Editing a nanobody against a bacterial HPt domain

A leucine caps a helix in the HPt domain-containing protein of a Burkholderiaceae bacterium, with a glutamate just before it and a short loop just after. This is the site our nanobody faces. Every structure here is modelled, and each effect on binding is a computer's judgment of that model, with nothing measured.

The target sequence is: MSVLNTRRLDDLSKINPLLLEESLNAWIEQIKRLSQQIKATTATGELAQTYEALHSLLGVSSSAGAVALPQFIKTHVYPAVELGYWPEQAQWLENIESLSTSTVEAIKDYLSKSLPA

The starting nanobody is: QVQLQESGGGLVQAGGSLRLSCAASGRIGSNYKFGWFRQAPGKEREFVAKIDWSDGTTFYTDSVKGRFTISRDNAKNTVYLQMNSLKPDDTAVYYCAASHFYKDSGGNLKIDNYWGQGTQVTVSS

Structure prediction before any mutation:
Amino acid sequence: MSVLNTRRLDDLSKINPLLLEESLNAWIEQIKRLSQQIKATTATGELAQTYEALHSLLGVSSSAGAVALPQFIKTHVYPAVELGYWPEQAQWLENIESLSTSTVEAIKDYLSKSLPA
Amino acid sequence: QVQLQESGGGLVQAGGSLRLSCAASGRIGSNYKFGWFRQAPGKEREFVAKIDWSDGTTFYTDSVKGRFTISRDNAKNTVYLQMNSLKPDDTAVYYCAASHFYKDSGGNLKIDNYWGQGTQVTVSS
Repeated sequence: MSVLNTRRLDDLSKINPLLLEESLNAWIEQIKRLSQQIKATTATGELAQTYEALHSLLGVSSSAGAVALPQFIKTHVYPAVELGYWPEQAQWLENIESLSTSTVEAIKDYLSKSLPA
Repeated sequence: QVQLQESGGGLVQAGGSLRLSCAASGRIGSNYKFGWFRQAPGKEREFVAKIDWSDGTTFYTDSVKGRFTISRDNAKNTVYLQMNSLKPDDTAVYYCAASHFYKDSGGNLKIDNYWGQGTQVTVSS
């Protein structure tokens, strides 16, 4: 599954590349922060806060054009956790961390190739 | 406080049908979600189906799409799982689950979770 769909980003870059650059950088920082928050609140058992952070991560990554990360959250995490069953924590957390890292790297690659600073 | 009681499990031949029921006691409002999980011997509990009490929106795991239907009866405070075209791989203990989403006095999200005792479904070949 693709990590990032750049079609919409390409369209936006033609309209306002400086605003897109600012938005992508902000989204990178939000994805990093939310991924760390999910890990921290899950480790402390603050699972309602983990749920809120997952919801935010889904929204932010979708806005940035991510595909694999929002799909994983919607299909493999959300249905179970909304009913109070958290899958084996190490596996799903590792998947969230890995997909978040891959998403950030794909956005950085887009910035370097398609929006030269 | 919510209590959940499942019924309708049993033994059925492959290709057959069963309908599970989950009766909820207590006050059920719009901020509740209900669903079904299952657990086969030696395996982790897995999600099957979910329904939002407020609007009836449903979601299913891929392996049951088109064969299972989750529904609710608001008047009876009951959630159903209609299971058609049953396969031996569907053999498991089926658990009803509910979640209540609310905010405490400090405005913090809280999620209370409730589980039934489980009902056995056995699908013979």

Numbering runs sequentially along each chain, without an antibody scheme. The nanobody's binding loops (CDR1 to CDR3) and framework initially meet the target's leucine, L83, its neighbors P79, E82 and Y85, and a second helix bearing A48, Y51 and E52. Each candidate edits the parent, the best nanobody so far, and its edits are kept only if it does better.

What does G35->F/A97->S, in CDR1 and CDR3, do? It outperforms the start in silico and becomes the parent. G35 and A97 only grazed the target's L83. Now the F35 ring lies against target E82 and L83, and S97 also meets L83. The pose shifts, giving binder K33 a salt bridge to E82 while binder F37 and R45 leave target Y85. The ring plausibly fills space that glycine left empty, though the two edits share the credit.

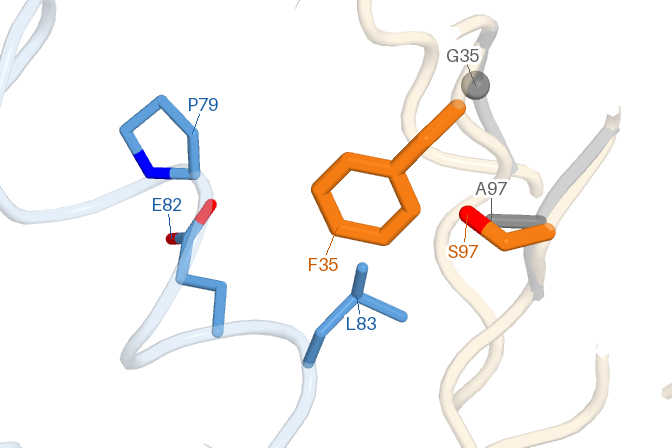
G35->F/A97->S near target P79, E82 and L83, with the old binder laid onto the new pose, old side chains gray, new ones orange and target residues blue. Dashes in these pictures mark polar contacts in a single prediction; some don't hold up in repeat predictions, and the text doesn't count them.

How does F59->M/F101->M, in CDR2 and CDR3, fare? It is predicted to weaken binding. M59 keeps target K74 but loses T75, while M101 still reaches target Y51 and E82. Binder K33 loses its salt bridge. Flexible methionines may support the interface less well than flat, rigid rings.

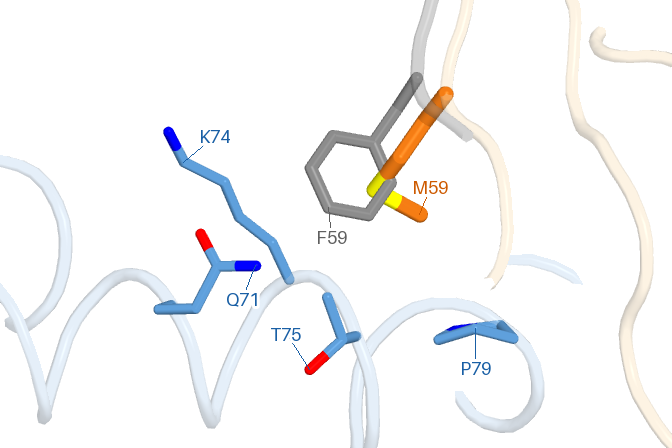
F59->M with target Q71, K74, T75 and P79.

What about F101->N/I111->Y, both in CDR3? This candidate underperforms badly in silico. In the parent, F101 rests against target Y51 and E82, and I111 against L83 and G84. The variant cannot be placed reliably, so its contacts are unknown. Asparagine gives up a broad nonpolar face, and tyrosine may be too bulky for its spot.

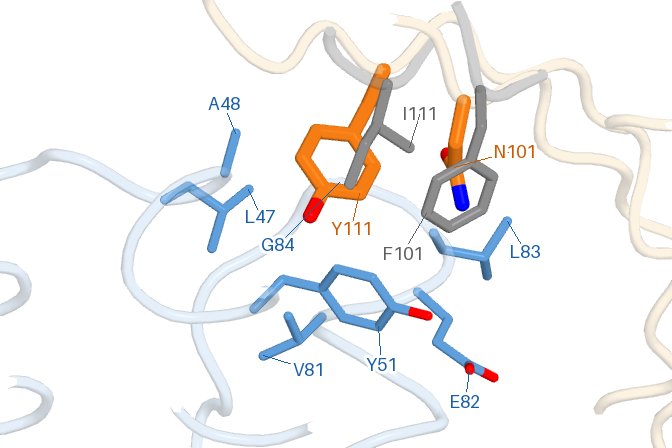
F101->N/I111->Y laid onto the parent's pose, with target L47, A48, Y51 and V81 to G84.

Does S99->G/L109->E, also in CDR3, change the prediction? Yes, toward weaker binding. Glycine removes the hydroxyl with which S99 hydrogen-bonds to the backbone of target E82. L109 touched target A48 and E52, but E109 finds no lasting partner, perhaps repelled by E52. Binder F35 and F47 gain contacts, yet F101 leaves target Y51 and N113 loses its hydrogen bond to target Y85.

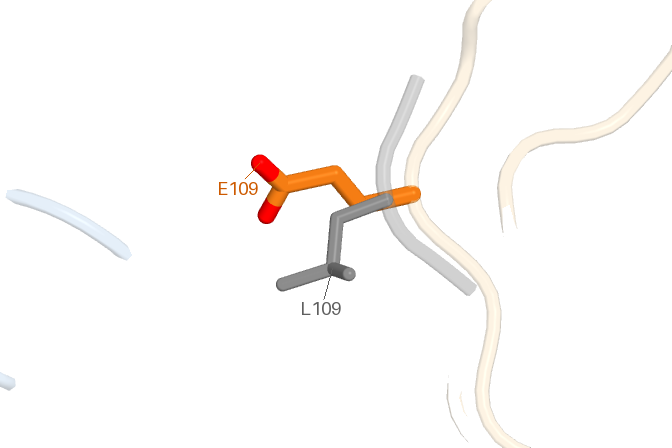
L109->E, with the old binder laid onto the new pose and no target residue near enough to draw.

What comes of F59->Y/I111->L? It is predicted to weaken binding sharply. The nanobody settles in a different pose: position 59 trades target K74 and T75 for E88, and position 111 trades L83 and G84 for L47, A48, Y51 and W86. Even conservative edits can rearrange a model, and a longer list of neighbors need not mean a better fit.

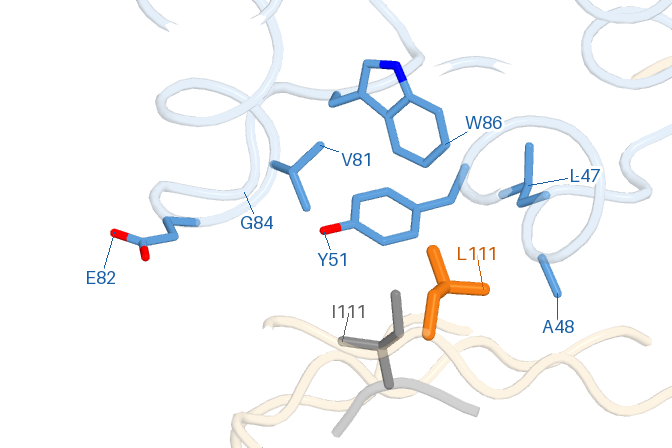
I111->L with target L47, A48, Y51, V81, E82, G84 and W86.

How does S97->E/L109->N compare? It falls far below the parent in silico, and no dependable arrangement emerges. The edits put a charge where S97 met the target's nonpolar L83 and a polar amide where L109 met A48 and E52. Either could be costly to bury.

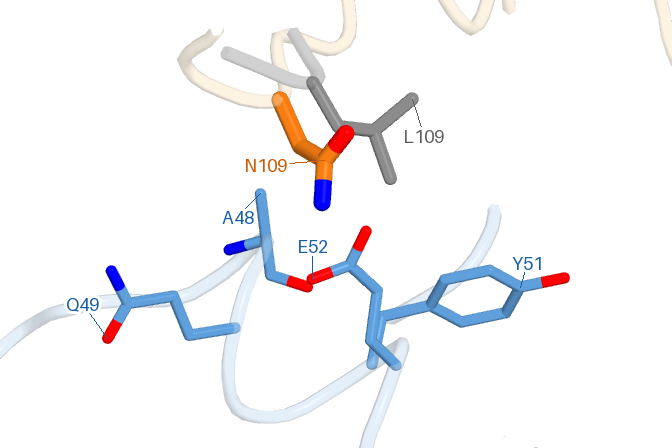
L109->N laid onto the parent's pose, with target A48, Q49, Y51 and E52.

What happens with F59->Y/I111->V? Predicted binding is much weaker, and the nanobody's position is uncertain. Valine shortens the side chain that covered target L83 and G84, while tyrosine adds a hydroxyl near K74 and T75. Both Y59 candidates fare poorly, but both also replace I111, so the blame cannot be divided.

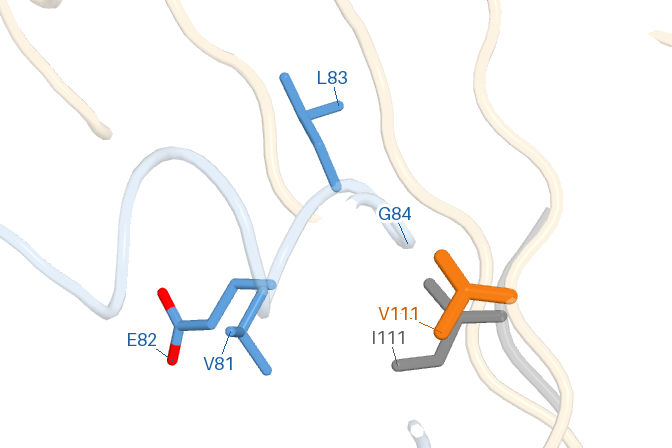
I111->V laid onto the parent's pose, with target V81, E82, L83 and G84.

What is the effect of S97->G/S99->A? The pair underperforms heavily in silico, leaving no trustworthy model of the complex. Both serines touched target L83, and alanine cannot make S99's side-chain hydrogen bond to the E82 backbone. Glycine may also loosen the base of CDR3.

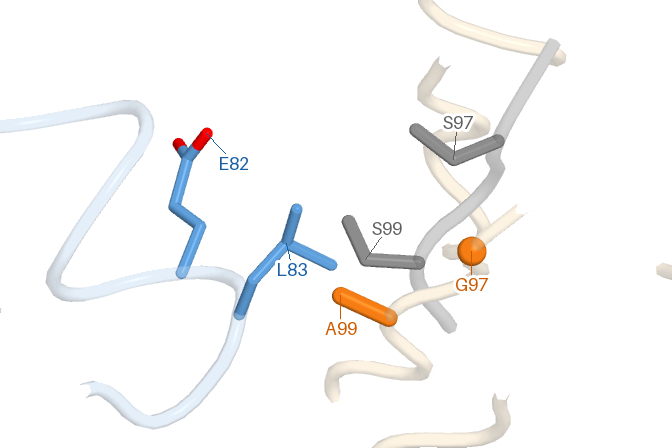
S97->G/S99->A with target E82 and L83.

Where does S99->D/N113->L, in CDR3, land? It lands far behind the parent in predicted binding, without a well-defined pose. N113 hydrogen-bonded to target Y85 and the L83 backbone, which leucine's side chain cannot do. Aspartate brings a negative charge toward the target's acidic E82, a likely mismatch.

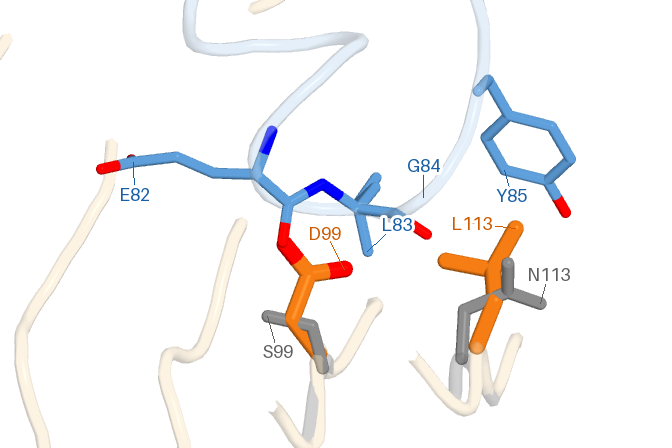
S99->D/N113->L laid onto the parent's pose, with target E82, L83, G84 and Y85.

And K50->R/N113->R, in CDR2 and CDR3? These edits are predicted to weaken binding greatly, and the model cannot settle on a placement. K50 formed a salt bridge with target E82, and N113 fitted against L83 and Y85. Arginine preserves the charge at 50, so the trouble may be its shape there, or its bulk and added charge at 113.

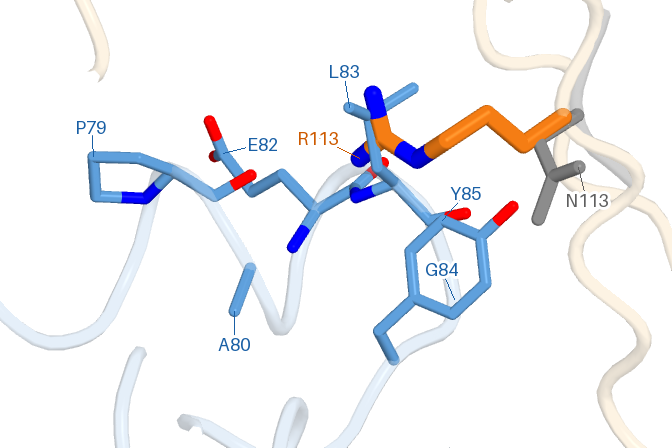
N113->R laid onto the parent's pose, with target P79, A80 and E82 to Y85.

What does F59->Q/S99->D bring? It brings a steep drop in silico and an unresolved binding mode. Glutamine replaces the ring that lay along target K74 and T75, and aspartate again replaces the serine facing E82. Both D99 candidates fit the idea of charge repulsion, though neither isolates it.

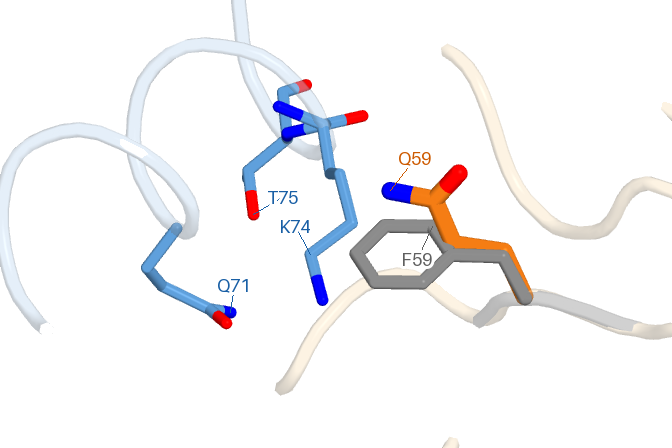
F59->Q laid onto the parent's pose, with target Q71, K74 and T75.

How is F59->S/S97->I judged? It underperforms by a wide margin in silico, with no credible pose to inspect. Serine offers target K74 and T75 far less surface than phenylalanine did. Isoleucine suits target L83 chemically, but its branched side chain may not fit where S97 sat.

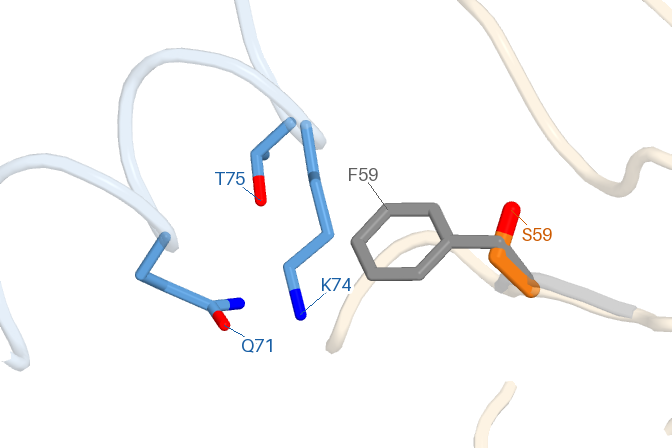
F59->S laid onto the parent's pose, with target Q71, K74 and T75.

What follows from S97->R/S99->T? Much weaker binding is predicted, and the new contacts cannot be read reliably. Arginine puts a long, charged side chain at a position facing target L83. Threonine keeps a hydroxyl for the E82 backbone but adds a methyl group, and its own effect is unknown.

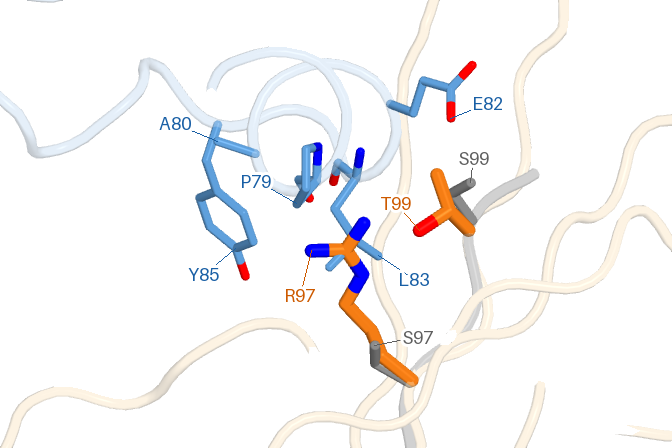
S97->R/S99->T laid onto the parent's pose, with target P79, A80, E82, L83 and Y85.

How does F35->G/S99->G turn out? It strongly underperforms in silico. The ring against target E82 and L83 and the hydrogen bond to the E82 backbone both vanish, leaving glycines that only skim the surface. The pose shifts, returning binder F37 and R45 to target Y85 and pulling F59 off K74. The earlier G99 candidate kept F35 and suffered less, which suggests that the ring matters.

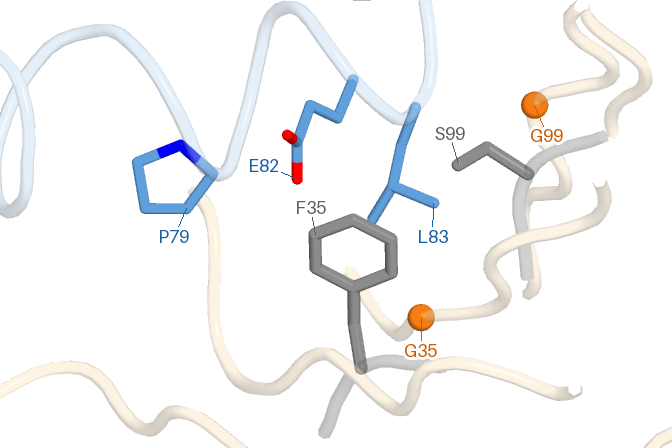
F35->G/S99->G with target P79, E82 and L83.

What about S97->I/L109->T? This pair is predicted to weaken binding severely, and its docking remains in doubt. Isoleucine again may crowd the spot beside target L83, while threonine has less reach than L109 had toward target A48 and E52.

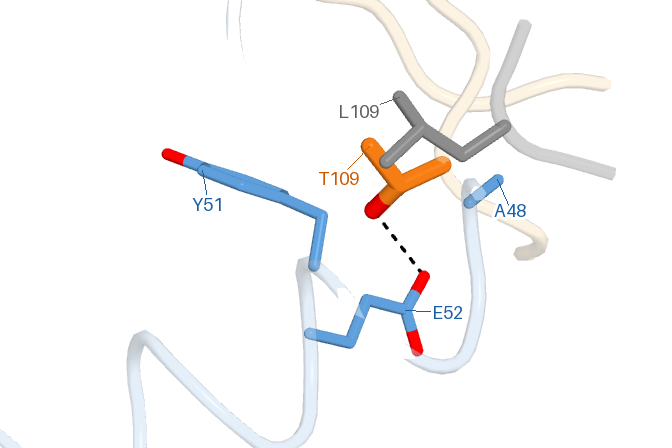
L109->T with target A48, Y51 and E52.

What does F35->W/A98->Y, in CDR1 and CDR3, do? It is predicted to strengthen binding, and both edits are kept. W35 retains target E82 and L83 and extends to Y78 and P79. Y98, like the alanine before it, scarcely reaches L83. Binder F59 gains target Q71 and I111 gains E82, while S97 and the N113 hydrogen bond to the L83 backbone both disengage from that leucine. The broader tryptophan ring is the likelier cause, but Y98 could help indirectly.

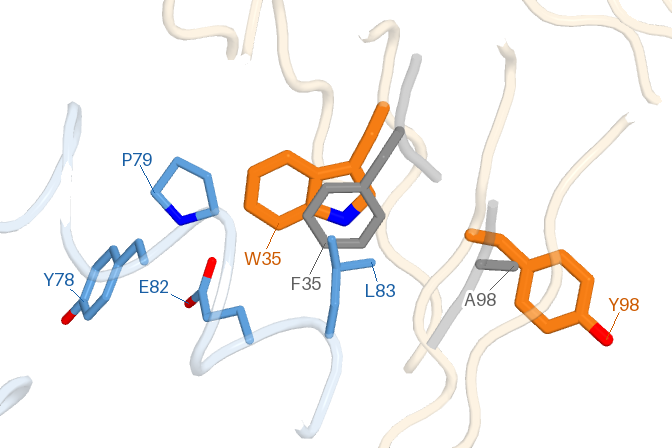
F35->W/A98->Y with target Y78, P79, E82 and L83.

This candidate is the best overall. Carrying G35->W/A97->S/A98->Y relative to the start, it far outperforms that design in silico, and its interface is modelled with confidence.

The final nanobody is: QVQLQESGGGLVQAGGSLRLSCAASGRIGSNYKFWWFRQAPGKEREFVAKIDWSDGTTFYTDSVKGRFTISRDNAKNTVYLQMNSLKPDDTAVYYCSYSHFYKDSGGNLKIDNYWGQGTQVTVSS

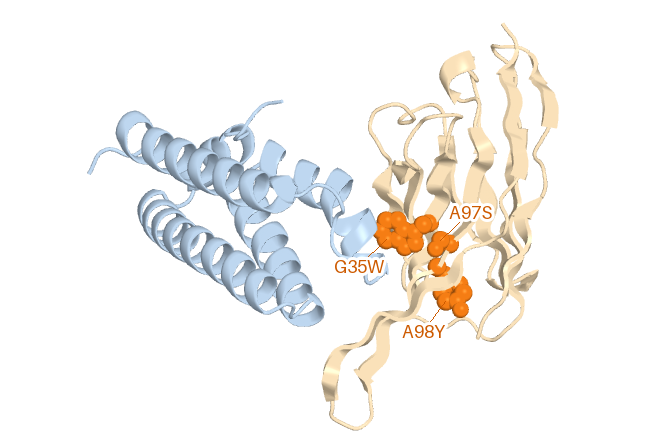
The final complex, with the target pale blue, the binder pale orange and side chains that differ from the start as orange spheres.

The predictions favor a binder built around the target's E82 and L83. Binder position 35 suits a large aromatic, with tryptophan spanning target Y78 to L83, and F37, I111 and W115 add nonpolar cover for L83. Target E82 takes salt bridges from lysines at binder positions 33 and 50, and a backbone hydrogen bond from serine at 99. Around this center, the models favor phenylalanine at 59 along target Q71, K74 and T75, phenylalanine at 101 and leucine at 109 against target Y51, and asparagine at 113 to hydrogen-bond with target Y85.

They disfavor glycine at 35, bulky or charged residues at 97, acids facing target E82 or E52, and giving up the rings at 59 and 101. Because the edits all come in pairs, each of these single-position preferences remains an inference.